Stepwise mutation of a nanobody against the mouse ORC1 BAH domain

The surface covered by the nanobody lay on the BAH domain of mouse origin recognition complex subunit 1. It comprised strands bearing aromatic side chains, a few helical positions, and loops rich in charged and polar residues.

Target sequence: IHIKVGQFVLIQGEDNKKPYVAKLIELFQNGAEVPPKKCARVQWFVRFLEIPVSKRHLLGRSPPAQEIFWYDCSDWDNKINVETIIGPVQVVALAPEEVIPVDQKSEETLFVKLSWNKKDFAPLPPE

Starting nanobody (VHH) sequence: QVQLQESGGGLVQPGGSLRLSCAASGFTSSVAAMSWVRQAPGEGREWVSSISYSGLNTWYADSVKGRFTIARDNVKNTLYLLMDSLKSDDTAVYYCAKSRFPGPSGDYDYWGQGTQVTVSS

Folding the sequences together gives this model.
């Protein structure tokens, strides 16, 4: 499987749960581990249903299943084993006012408009 | 099925030490963090500590920083909490918990049954 920096990927999750979504930021090999492992540093994204139920109302609307959120918080481990990557996924950034196309096959394309920082939804961070 | 089983609790004097263990089985995720959460009698659950799957990131509640150490052994699939300088305020049932997320979370998908820690004064 060929992967590269800047690519969006699906990462193996728990049984019976949707895969995690991340953007590859850096690829490296940890030579200090035994055995050495191919690793990636990632930018996480969260699905709406991964946000605590008590906080979901902060969005003020019901997002489609294809809308994901930039995880704008530093509390998650952002290093993964490359072996956990299932494959690529298409992620499209949209302006807040743009409409996400609803399609029964749209699970293949995900859309991001906003970030989630564990306190509120906010504009996407710079860069 | 994810199964979590705590052990190592007991009665200890103030200033003493305990090591809690959590045997984990049945999960396939390689990114999720594991956590310790405690509940004192008549209180809500209080997050104590988390460790990332990689072991490179650890997090601690302010109430336990410097006294508790979280560790994991990925060969044995076991989570540890080393508790030093125990105080009466540490008396609680300690739960091993797992979310599907790679860091601390207020929402946990899996819980053990807990192990009692009692610090007698």
């Amino acid at each position: 499987i060929h992967i590269k920096v800047g690519q969006f990927v699906l990462i193996q999750g728990e049984d019976n749960k949707k895969p995690y979504v991340a953007k590859l930021i850096e690829l490296f090999q940890n030579g200090a581990e035994v055995p050495p492992k191919k690793c990636a540093r990632v930018q996480w994204f969260v699905r709406f249903l991964e946000i605590p139920v008590s906080k979901r109302h902060l969005l003020g609307r019901s997002p489609p299943a294809q809308e994901i959120f930039w995880y704008d918080c530093s509390d998650w481990d952002n290093k993964i084993n490359v072996e956990t990557i299932i494959g690529p996924v298409q992620v499209v950034a949209l302006a807040p006012e743009e409409v996400i196309p609803v399609d029964q096959k749209s699970e293949e394309t995900l859309f991001v408009k906003l970030s989630w920082n564990k306190k509120d939804f906010a504009p996407l961070p710079p860069e | 099925q994810v199964q979590l089983q705590e052990s190592g609790g007991g009665l200890v004097q103030p200033g003493g030490s305990l090591r809690l263990s959590c045997a984990a089985s049945g999960f396939t995720s390689s990114v999720a963090a594991m956590s310790w959460v405690r509940q004192a009698p008549g209180e809500g659950r209080e997050w104590v500590s988390s460790i990332s799957y990689s072991g490179l990131n650890t997090w601690y509640a302010d109430s336990v920083k410097g006294r508790f150490t979280i560790a994991r052994d990925n060969v044995k699939n076991t989570l540890y909490l080393l508790m030093d300088s125990l105080k009466s305020d540490d008396t609680a049932v300690y739960y091993c918990a797992k979310s599907r997320f790679p860091g601390p979370s207020g929402d946990y998908d899996y819980w053990g049954q807990g192990t009692q820690v009692t610090v007698s004064s």

All structures and binding outcomes were predictions, with no affinity measurements behind them. Residues were numbered sequentially along each chain, not by an antibody scheme. Each step mutated the best design so far, called the template. The first template was the starting nanobody, which could not be placed reliably on the target.

1. Histidine in place of Ser30 (CDR1), lysine in place of Trp59 (CDR2) and phenylalanine in place of Gly103 (CDR3) improved predicted binding. A defined pose emerged, with Phe103 against target Trp44, Val46, Tyr71 and Trp76, a largely aromatic patch suited to a ring. Lys59 touched target Trp76 but lay near the like charge of target Lys118, and His30 made no steady contact. No mutation could be credited alone, and all three entered the template.

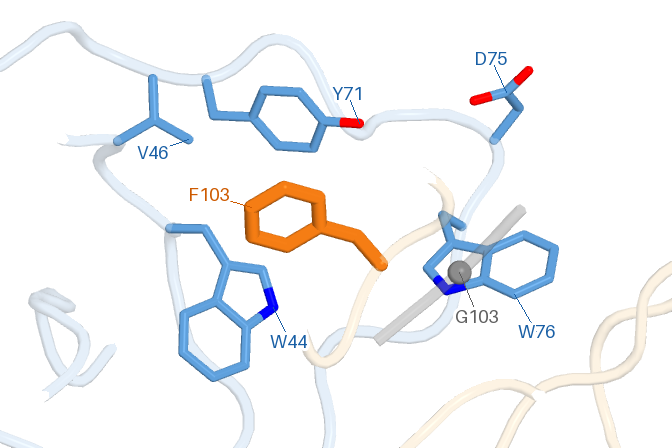
Phenylalanine (orange) in place of binder Gly103 (gray), with target Trp44, Val46, Tyr71 and Trp76 in blue. Only one of the repeated predictions is pictured each time, with dashes for its possible hydrogen bonds; the text follows the consensus of the predictions, so the two can differ.

2. Glutamate in place of Leu56 (CDR2) and arginine in place of Phe101 (CDR3) probably reduced predicted binding. Leu56 had grazed target Lys79, and Phe101 had rested on target Glu50. Although both new charges were opposite to those of their target neighbors, the pose became uncertain, and the template was kept.

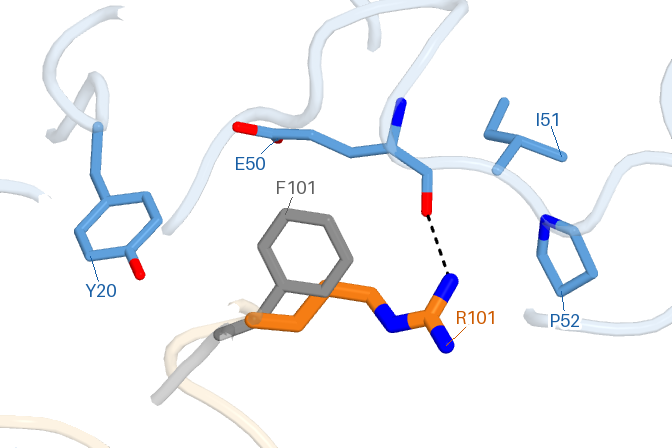
Arginine in place of binder Phe101, with target Tyr20, Glu50 and Pro52.

3. Histidine in place of Asn57 (CDR2) and glutamine in place of Pro102 (CDR3) gave a slight predicted loss. Asn57 had contacted target Trp76 and Asp77, while Pro102 had lain against target Tyr20 and Trp44 and made a backbone hydrogen bond to Trp76. The variant lacked a reliable pose and was dropped. Proline's compact, rigid ring may have suited that aromatic surface better than a flexible amide.

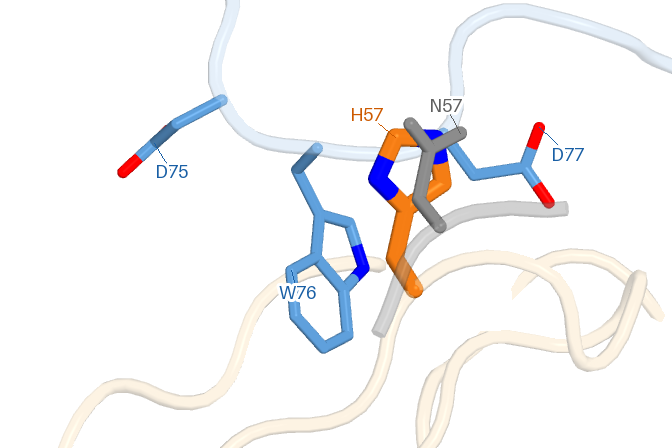
Histidine in place of binder Asn57, with target Asp75, Trp76 and Asp77.

4. Glycine in place of Phe103 left predicted binding about unchanged. This reversion removed the ring that had met target Trp44, Val46, Tyr71 and Trp76, and the pose became uncertain. The ring may therefore have helped define the pose, but it did not by itself account for the gain in step 1. The template retained Phe103.

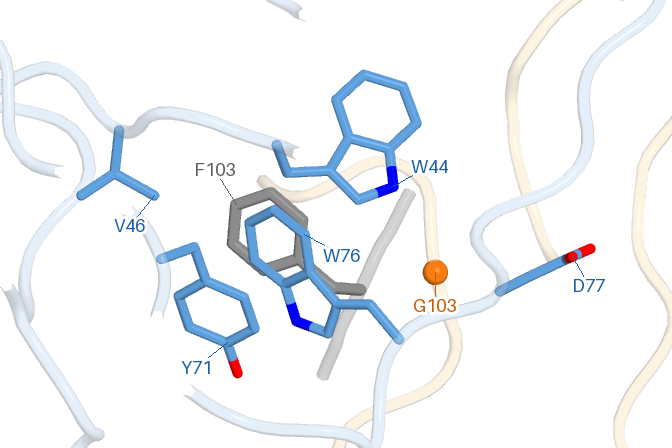
Glycine in place of binder Phe103, with target Trp44, Val46, Tyr71 and Trp76.

5. Serine in place of Asn57, tryptophan in place of Lys59 and glycine in place of Pro102 were disfavored by the calculation. All three original residues had engaged target Trp76, and no dependable pose survived their replacement. Disturbed packing around that tryptophan, or a looser CDR3, may have been responsible. The template stood.

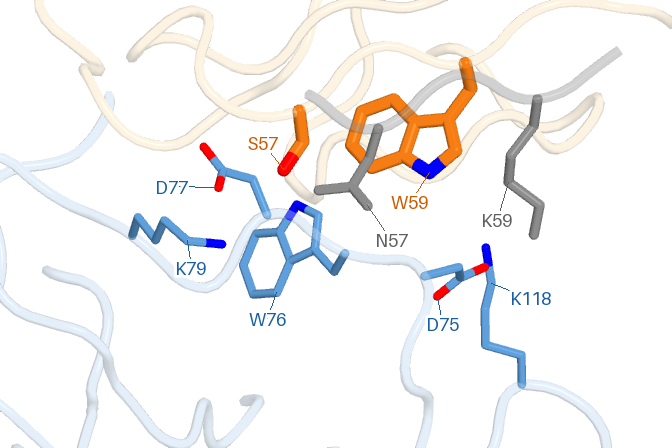
Tryptophan and serine in place of binder Lys59 and Asn57, with target Trp76, Asp77 and Lys118.

6. Lysine in place of Ser29 (CDR1), serine in place of Lys98 and leucine in place of Pro104 (both CDR3) reduced predicted binding. Ser29 had brushed the target loop from Gln12 to Glu14, Lys98 had formed a salt bridge with target Glu14, and Pro104 had touched target Trp76. Removal of the salt bridge was one plausible cause. The variant had no settled pose and was discarded.

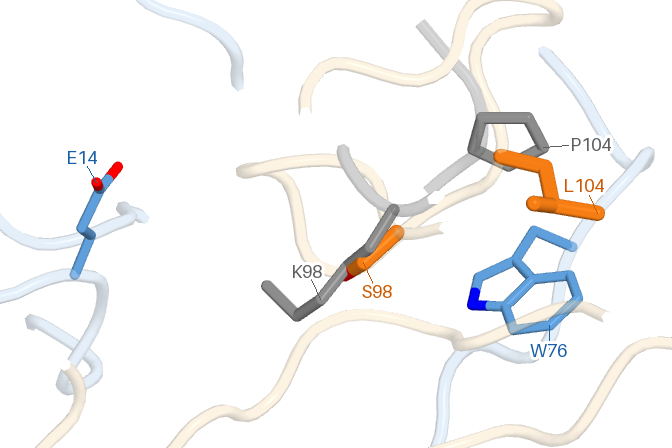
Leucine and serine in place of binder Pro104 and Lys98, with target Glu14 and Trp76.

7. Valine in place of Ile51 (CDR2) was predicted to be harmful. Ile51 had made only marginal contact with target Trp76, so the contacts did not explain why a side chain one carbon smaller left the pose uncertain. Isoleucine, which may have supported the nanobody's own structure, was retained.

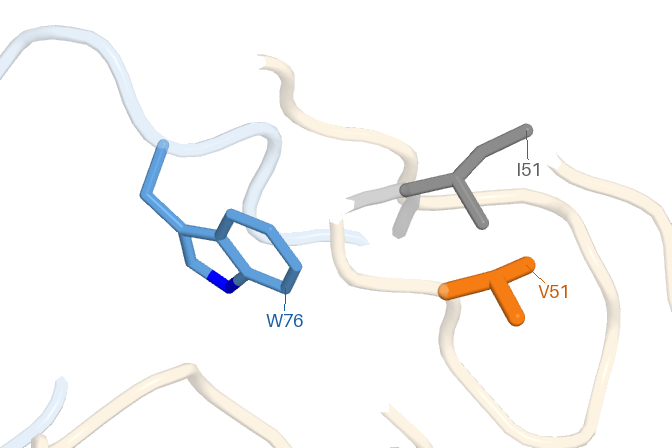
Valine in place of binder Ile51, with target Trp76.

8. Tryptophan in place of Lys59 and glutamate in place of Phe103 produced a predicted loss. Both old side chains had leaned on target Trp76, and Phe103 also on target Trp44, Val46 and Tyr71. Without a trustworthy new pose, the loss could not be traced to either the added bulk or the changed charge. The template was kept.

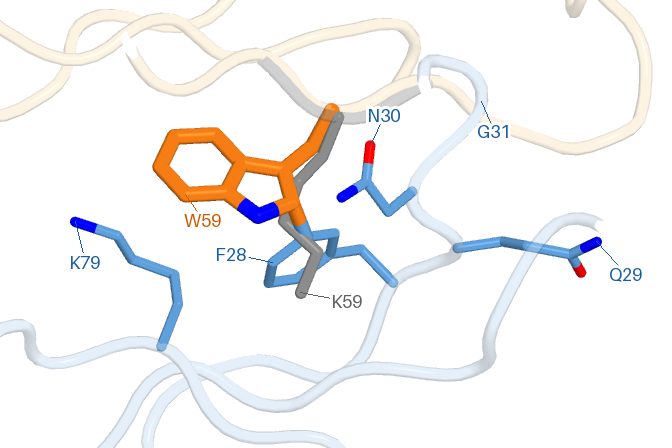
Tryptophan in place of binder Lys59, with the old binder laid onto the new pose and target Phe28, Asn30 and Lys79 drawn.

9. Glycine in place of both His30 (CDR1) and Tyr53 (CDR2) gave a large predicted gain. Neither position made steady target contact before or after, but the pose shifted. Binder Val2, in the framework, and Phe27 reached target Glu14, and binder Gly26 formed a backbone-to-backbone hydrogen bond with target Asp15. Binder Thr28 and Phe103 left target Asp15 and Val46, respectively. Reduced bulk or greater backbone freedom may have let the loops settle differently. This design became the template.

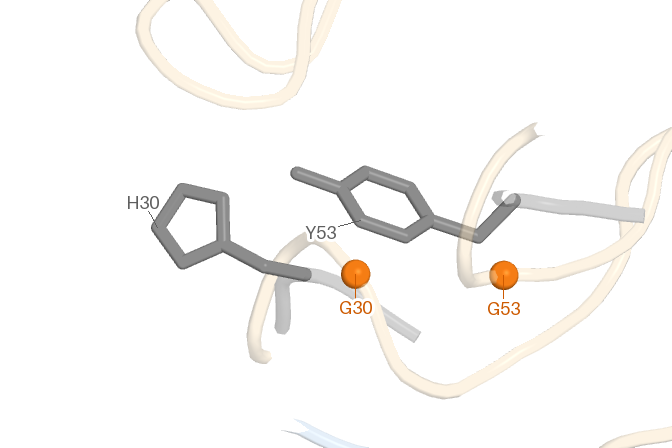
Glycine in place of binder His30 and Tyr53, with no target residue near enough to be drawn.

10. Isoleucine in place of Ala33 (CDR1), glutamate in place of Phe103 and phenylalanine in place of Tyr108 (CDR3) were favored by the calculation. Ile33 reached target Trp76, where the shorter alanine had made no steady contact. Glu103 gave up target Trp44, stayed against Trp76 and hydrogen-bonded to Tyr71 and Ser74, as a phenyl ring could not. Binder Ser105 gained target Lys118, while Pro104 and Asp107 lost their packing and position 108 remained off the interface. Either the added nonpolar contact or the hydrogen bonds could have contributed, and all three mutations were carried forward.

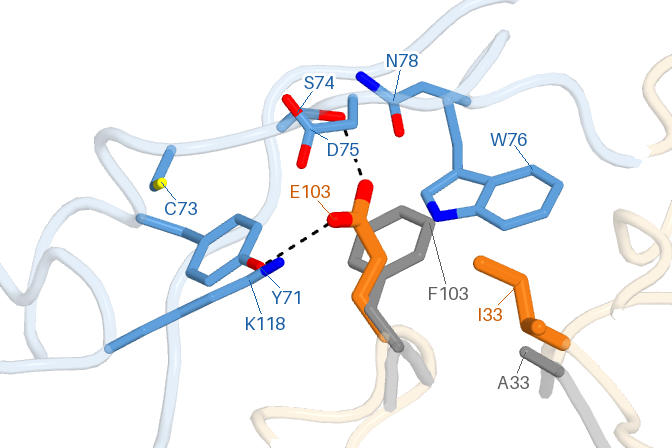
Glutamate and isoleucine in place of binder Phe103 and Ala33, with target Tyr71, Ser74 and Trp76.

11. Tryptophan in place of both Phe27 (CDR1) and Ser105 (CDR3) greatly reduced predicted binding. Trp27 still met target Glu14, but Trp105 lost the serine's contact with target Lys118. The pose moved, and binder Val31 traded target Thr84 for Trp76, from which binder Ser50 and Ser52 withdrew. One or both indole rings may have been too large for the earlier arrangement, and neither was kept.

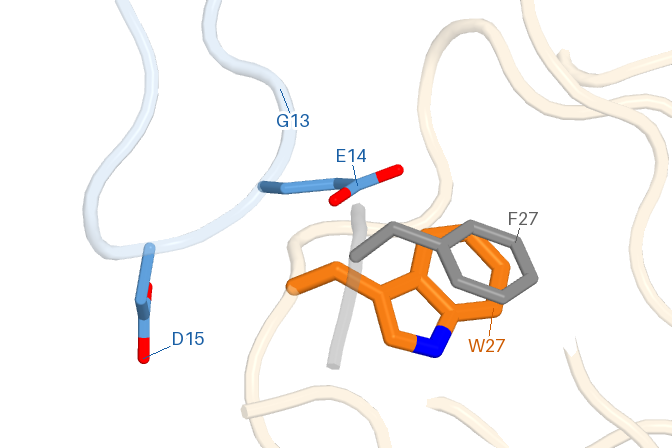
Tryptophan in place of binder Phe27, with target Gly13, Glu14 and Asp15.

12. Threonine in place of Ser105 was predicted to be harmless, with no clear benefit. Thr105 touched target Tyr71 and Trp116 instead of Lys118, and binder Arg100 lost its packing against target Lys17. The position apparently tolerated another small hydroxyl side chain, but the template kept serine.

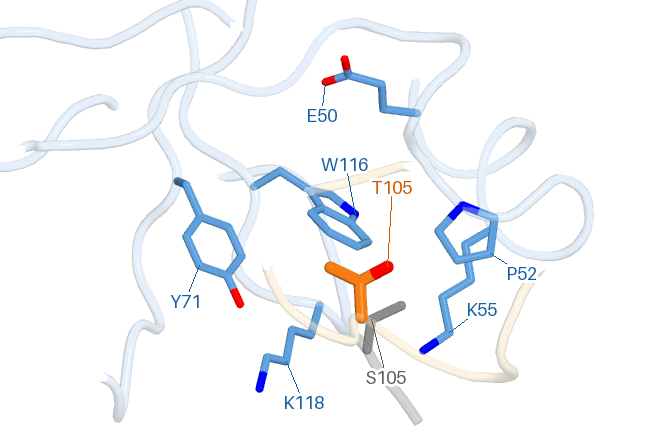
Threonine in place of binder Ser105, with target Tyr71, Trp116 and Lys118.

13. Aspartate in place of Gly26 (CDR1) and glutamine in place of Pro104 gave a large predicted loss. The glycine's backbone bond to target Asp15 disappeared, and the new carboxylate lay near target Glu14 and Asp15, suggesting repulsion. In the shifted pose, binder Val2 and Phe27 left target Glu14. Gln104 also lacked the proline's faint contact with target Lys118. Both mutations were rejected.

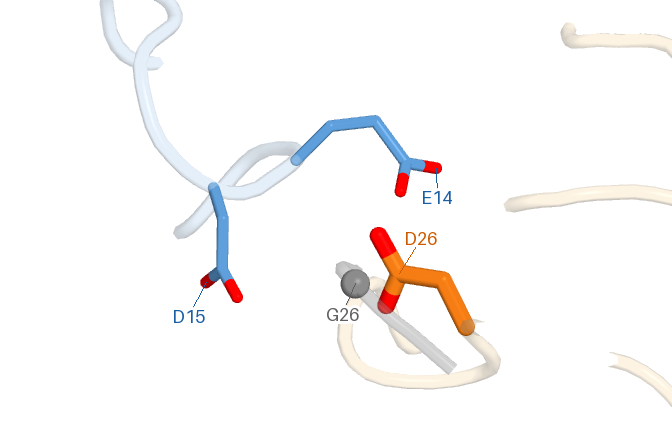
Aspartate in place of binder Gly26, with target Glu14 and Asp15.

14. Arginine in place of Phe101, methionine in place of Glu103 and glutamine in place of Tyr110, all in CDR3, were strongly disfavored by the calculation. Arg101 hydrogen-bonded to target Tyr71 but lost the ring's contacts with target Trp44 and Phe45. Met103 lay on target Trp44, Val46 and Tyr71 without the glutamate's hydrogen bonds, and Gln110 lost the tyrosine's bond to target Glu14. The pose shifted, and the new contacts apparently did not compensate. The template stood.

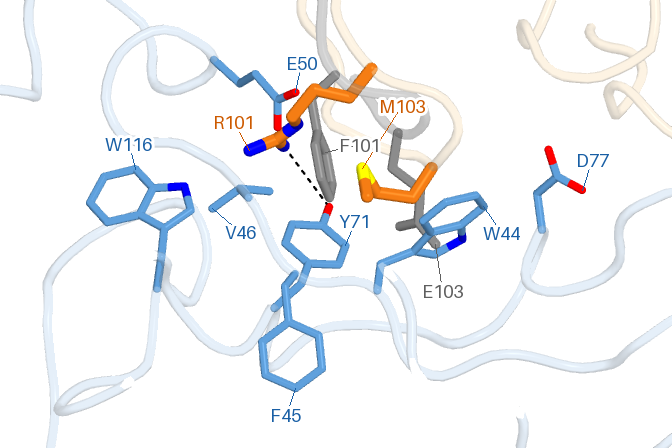
Methionine and arginine in place of binder Glu103 and Phe101, with target Trp44, Val46, Glu50 and Tyr71.

15. Tryptophan in place of Lys59 improved predicted binding. Lysine had touched target Trp76 and hydrogen-bonded to the Asp75 backbone, whereas the broad indole covered Trp76 and Asp77. Binder Gly30 and Val31 gained backbone hydrogen bonds to target Asn81 and Asn78, respectively, and binder Ile33 also reached that Asn78, although binder Ser52, Ser54 and Asn57 lost contacts. The mutation entered the template, restoring the starting residue. Its presence in the disfavored variants of steps 5 and 8 suggested that its value depended on the surrounding sequence.

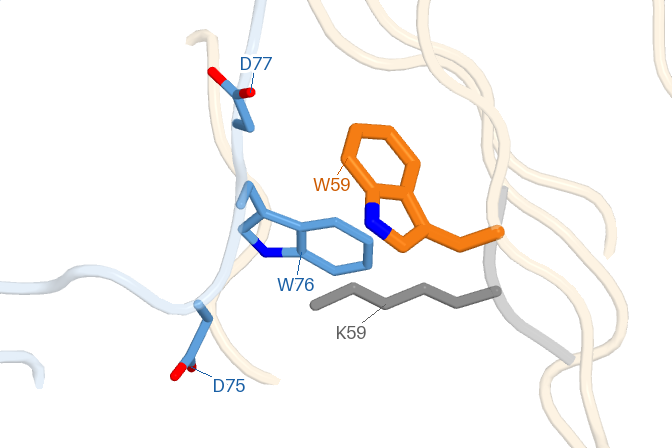
Tryptophan in place of binder Lys59, with target Asp75, Trp76 and Asp77.

16. Tyrosine in place of Gly26 was predicted to be very harmful. Glycine had paired with the backbone of target Asp15, and the variant could no longer be placed reliably. Together with step 13, this suggested that the close backbone approach required glycine's small size or flexibility, whatever the charge of the replacement. Gly26 was retained.

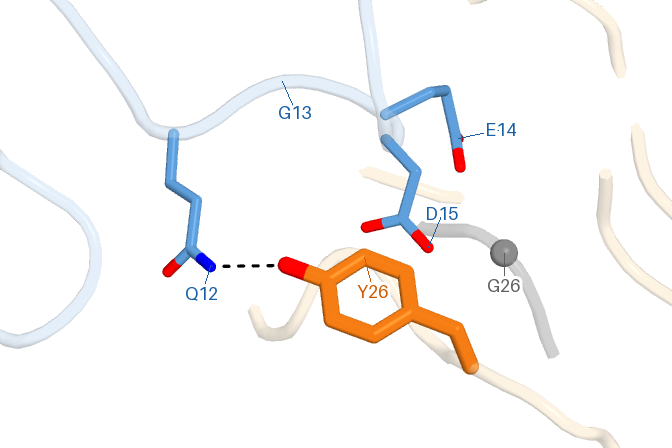
Tyrosine in place of binder Gly26, with target Gln12, Gly13, Glu14 and Asp15.

17. Isoleucine in place of Val31 (CDR1), tryptophan in place of Gly53 and glycine in place of Glu103 sharply reduced predicted binding. Val31 had nestled among target Ile11, Tyr20, Trp44 and Thr84. The Gly53 backbone had hydrogen-bonded to target Asn78 and Lys79, and Glu103 to target Trp44. Crowding at the first two sites or loss of the glutamate could have contributed. The variant had no dependable pose and was dropped.

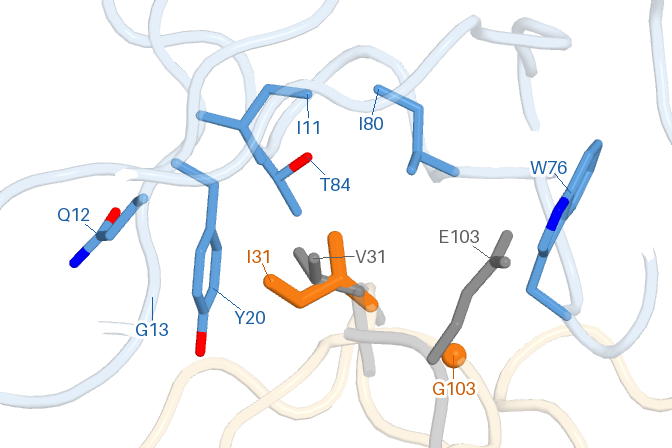
Isoleucine and glycine in place of binder Val31 and Glu103, with target Ile11, Tyr20, Trp76 and Thr84.

18. Serine in place of Gly30, isoleucine in place of Val31 and glycine in place of Glu103 produced a large predicted loss. Ser30 lacked the backbone bond to target Asn81, Ile31 lost target Thr84 and Asn78 while gaining Ile80, and Gly103 made only glancing contacts. The pose shifted, separating binder Thr28 from target Gln12 and Thr84. The two mutations shared with step 17 were thus suspect, although neither was isolated. The template was kept.

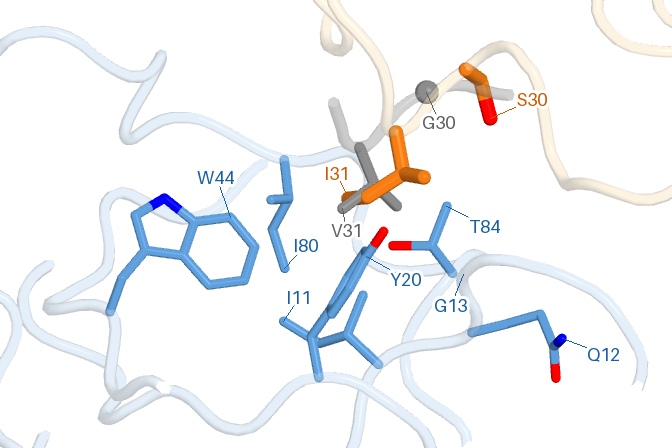
Isoleucine and serine in place of binder Val31 and Gly30, with target Ile11, Tyr20, Trp44 and Ile80.

19. Tyrosine in place of Arg100 and phenylalanine in place of Pro102, both in CDR3, were heavily disfavored by the calculation. Tyr100 kept the backbone bond to target Tyr20 and removed a positive charge near target Lys17 and Arg56, but lost contact with Glu50. Phe102 stayed on target Trp44 and exchanged Tyr20 for Tyr71 and Trp76. Binder Gly30 and Val31 lost their backbone bonds, suggesting that the new rings disturbed the fit of CDR1. Neither mutation was adopted.

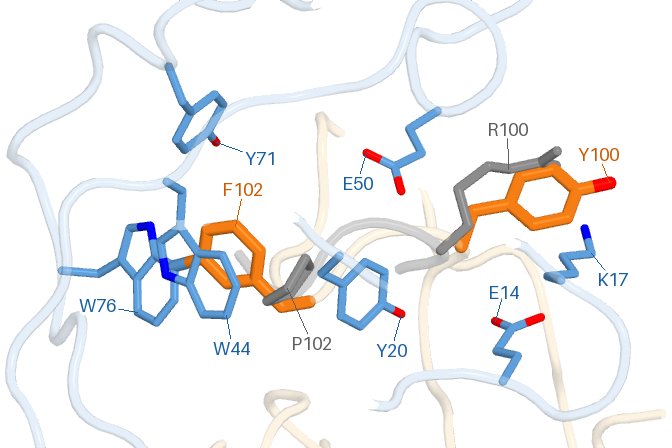
Tyrosine and phenylalanine in place of binder Arg100 and Pro102, with target Lys17, Tyr20, Trp44 and Glu50.

The best design was that of step 15, which had a confidently modelled interface and far better predicted binding than the start. It carried glycine in place of Ser30 and Tyr53, isoleucine in place of Ala33, glutamate in place of Gly103 and phenylalanine in place of Tyr108.

Final nanobody sequence: QVQLQESGGGLVQPGGSLRLSCAASGFTSGVAIMSWVRQAPGEGREWVSSISGSGLNTWYADSVKGRFTIARDNVKNTLYLLMDSLKSDDTAVYYCAKSRFPEPSGDFDYWGQGTQVTVSS

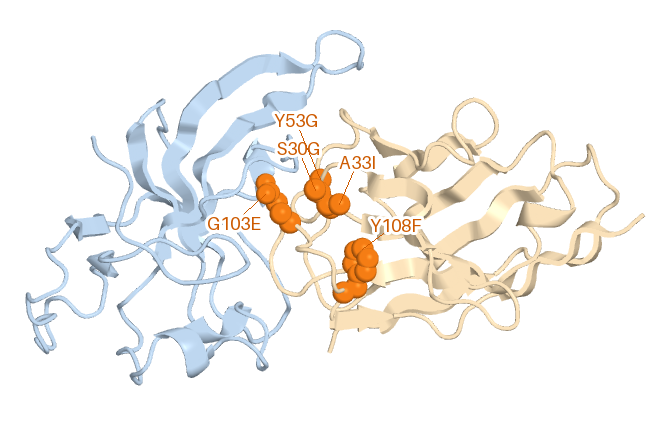
The final complex, with the target in pale blue, the binder in pale orange and the side chains that differ from the start as orange spheres.

The predictions favored a binder that covered the target's aromatic residues with closely fitted nonpolar side chains. Compact binder Val31 and Pro102 met target Tyr20 and Trp44, and the Phe101 ring spanned target Trp44 to Val46, Glu50 and Tyr71. Binder Ile33, Trp59 and Pro104 gathered around target Trp76. Within this patch, the favored design used glutamate at binder position 103, which both packed and hydrogen-bonded to target Trp44.

Along the target's loops, the predictions favored glycine at binder positions 26, 30 and 53, whose backbones paired with target Asp15, Asn81 and Lys79, respectively. Target Glu14 was held by the positive charge of binder Lys98, a hydrogen bond from Tyr110 and packing from Val2 and Phe27. The calculation disfavored replacing binder Gly26 or shortening Ile51. It also disfavored combinations that enlarged binder Val31 or Pro102, placed tryptophan at 27 and 105, put arginine at 101 or removed Lys98, although those mutations were never tested alone.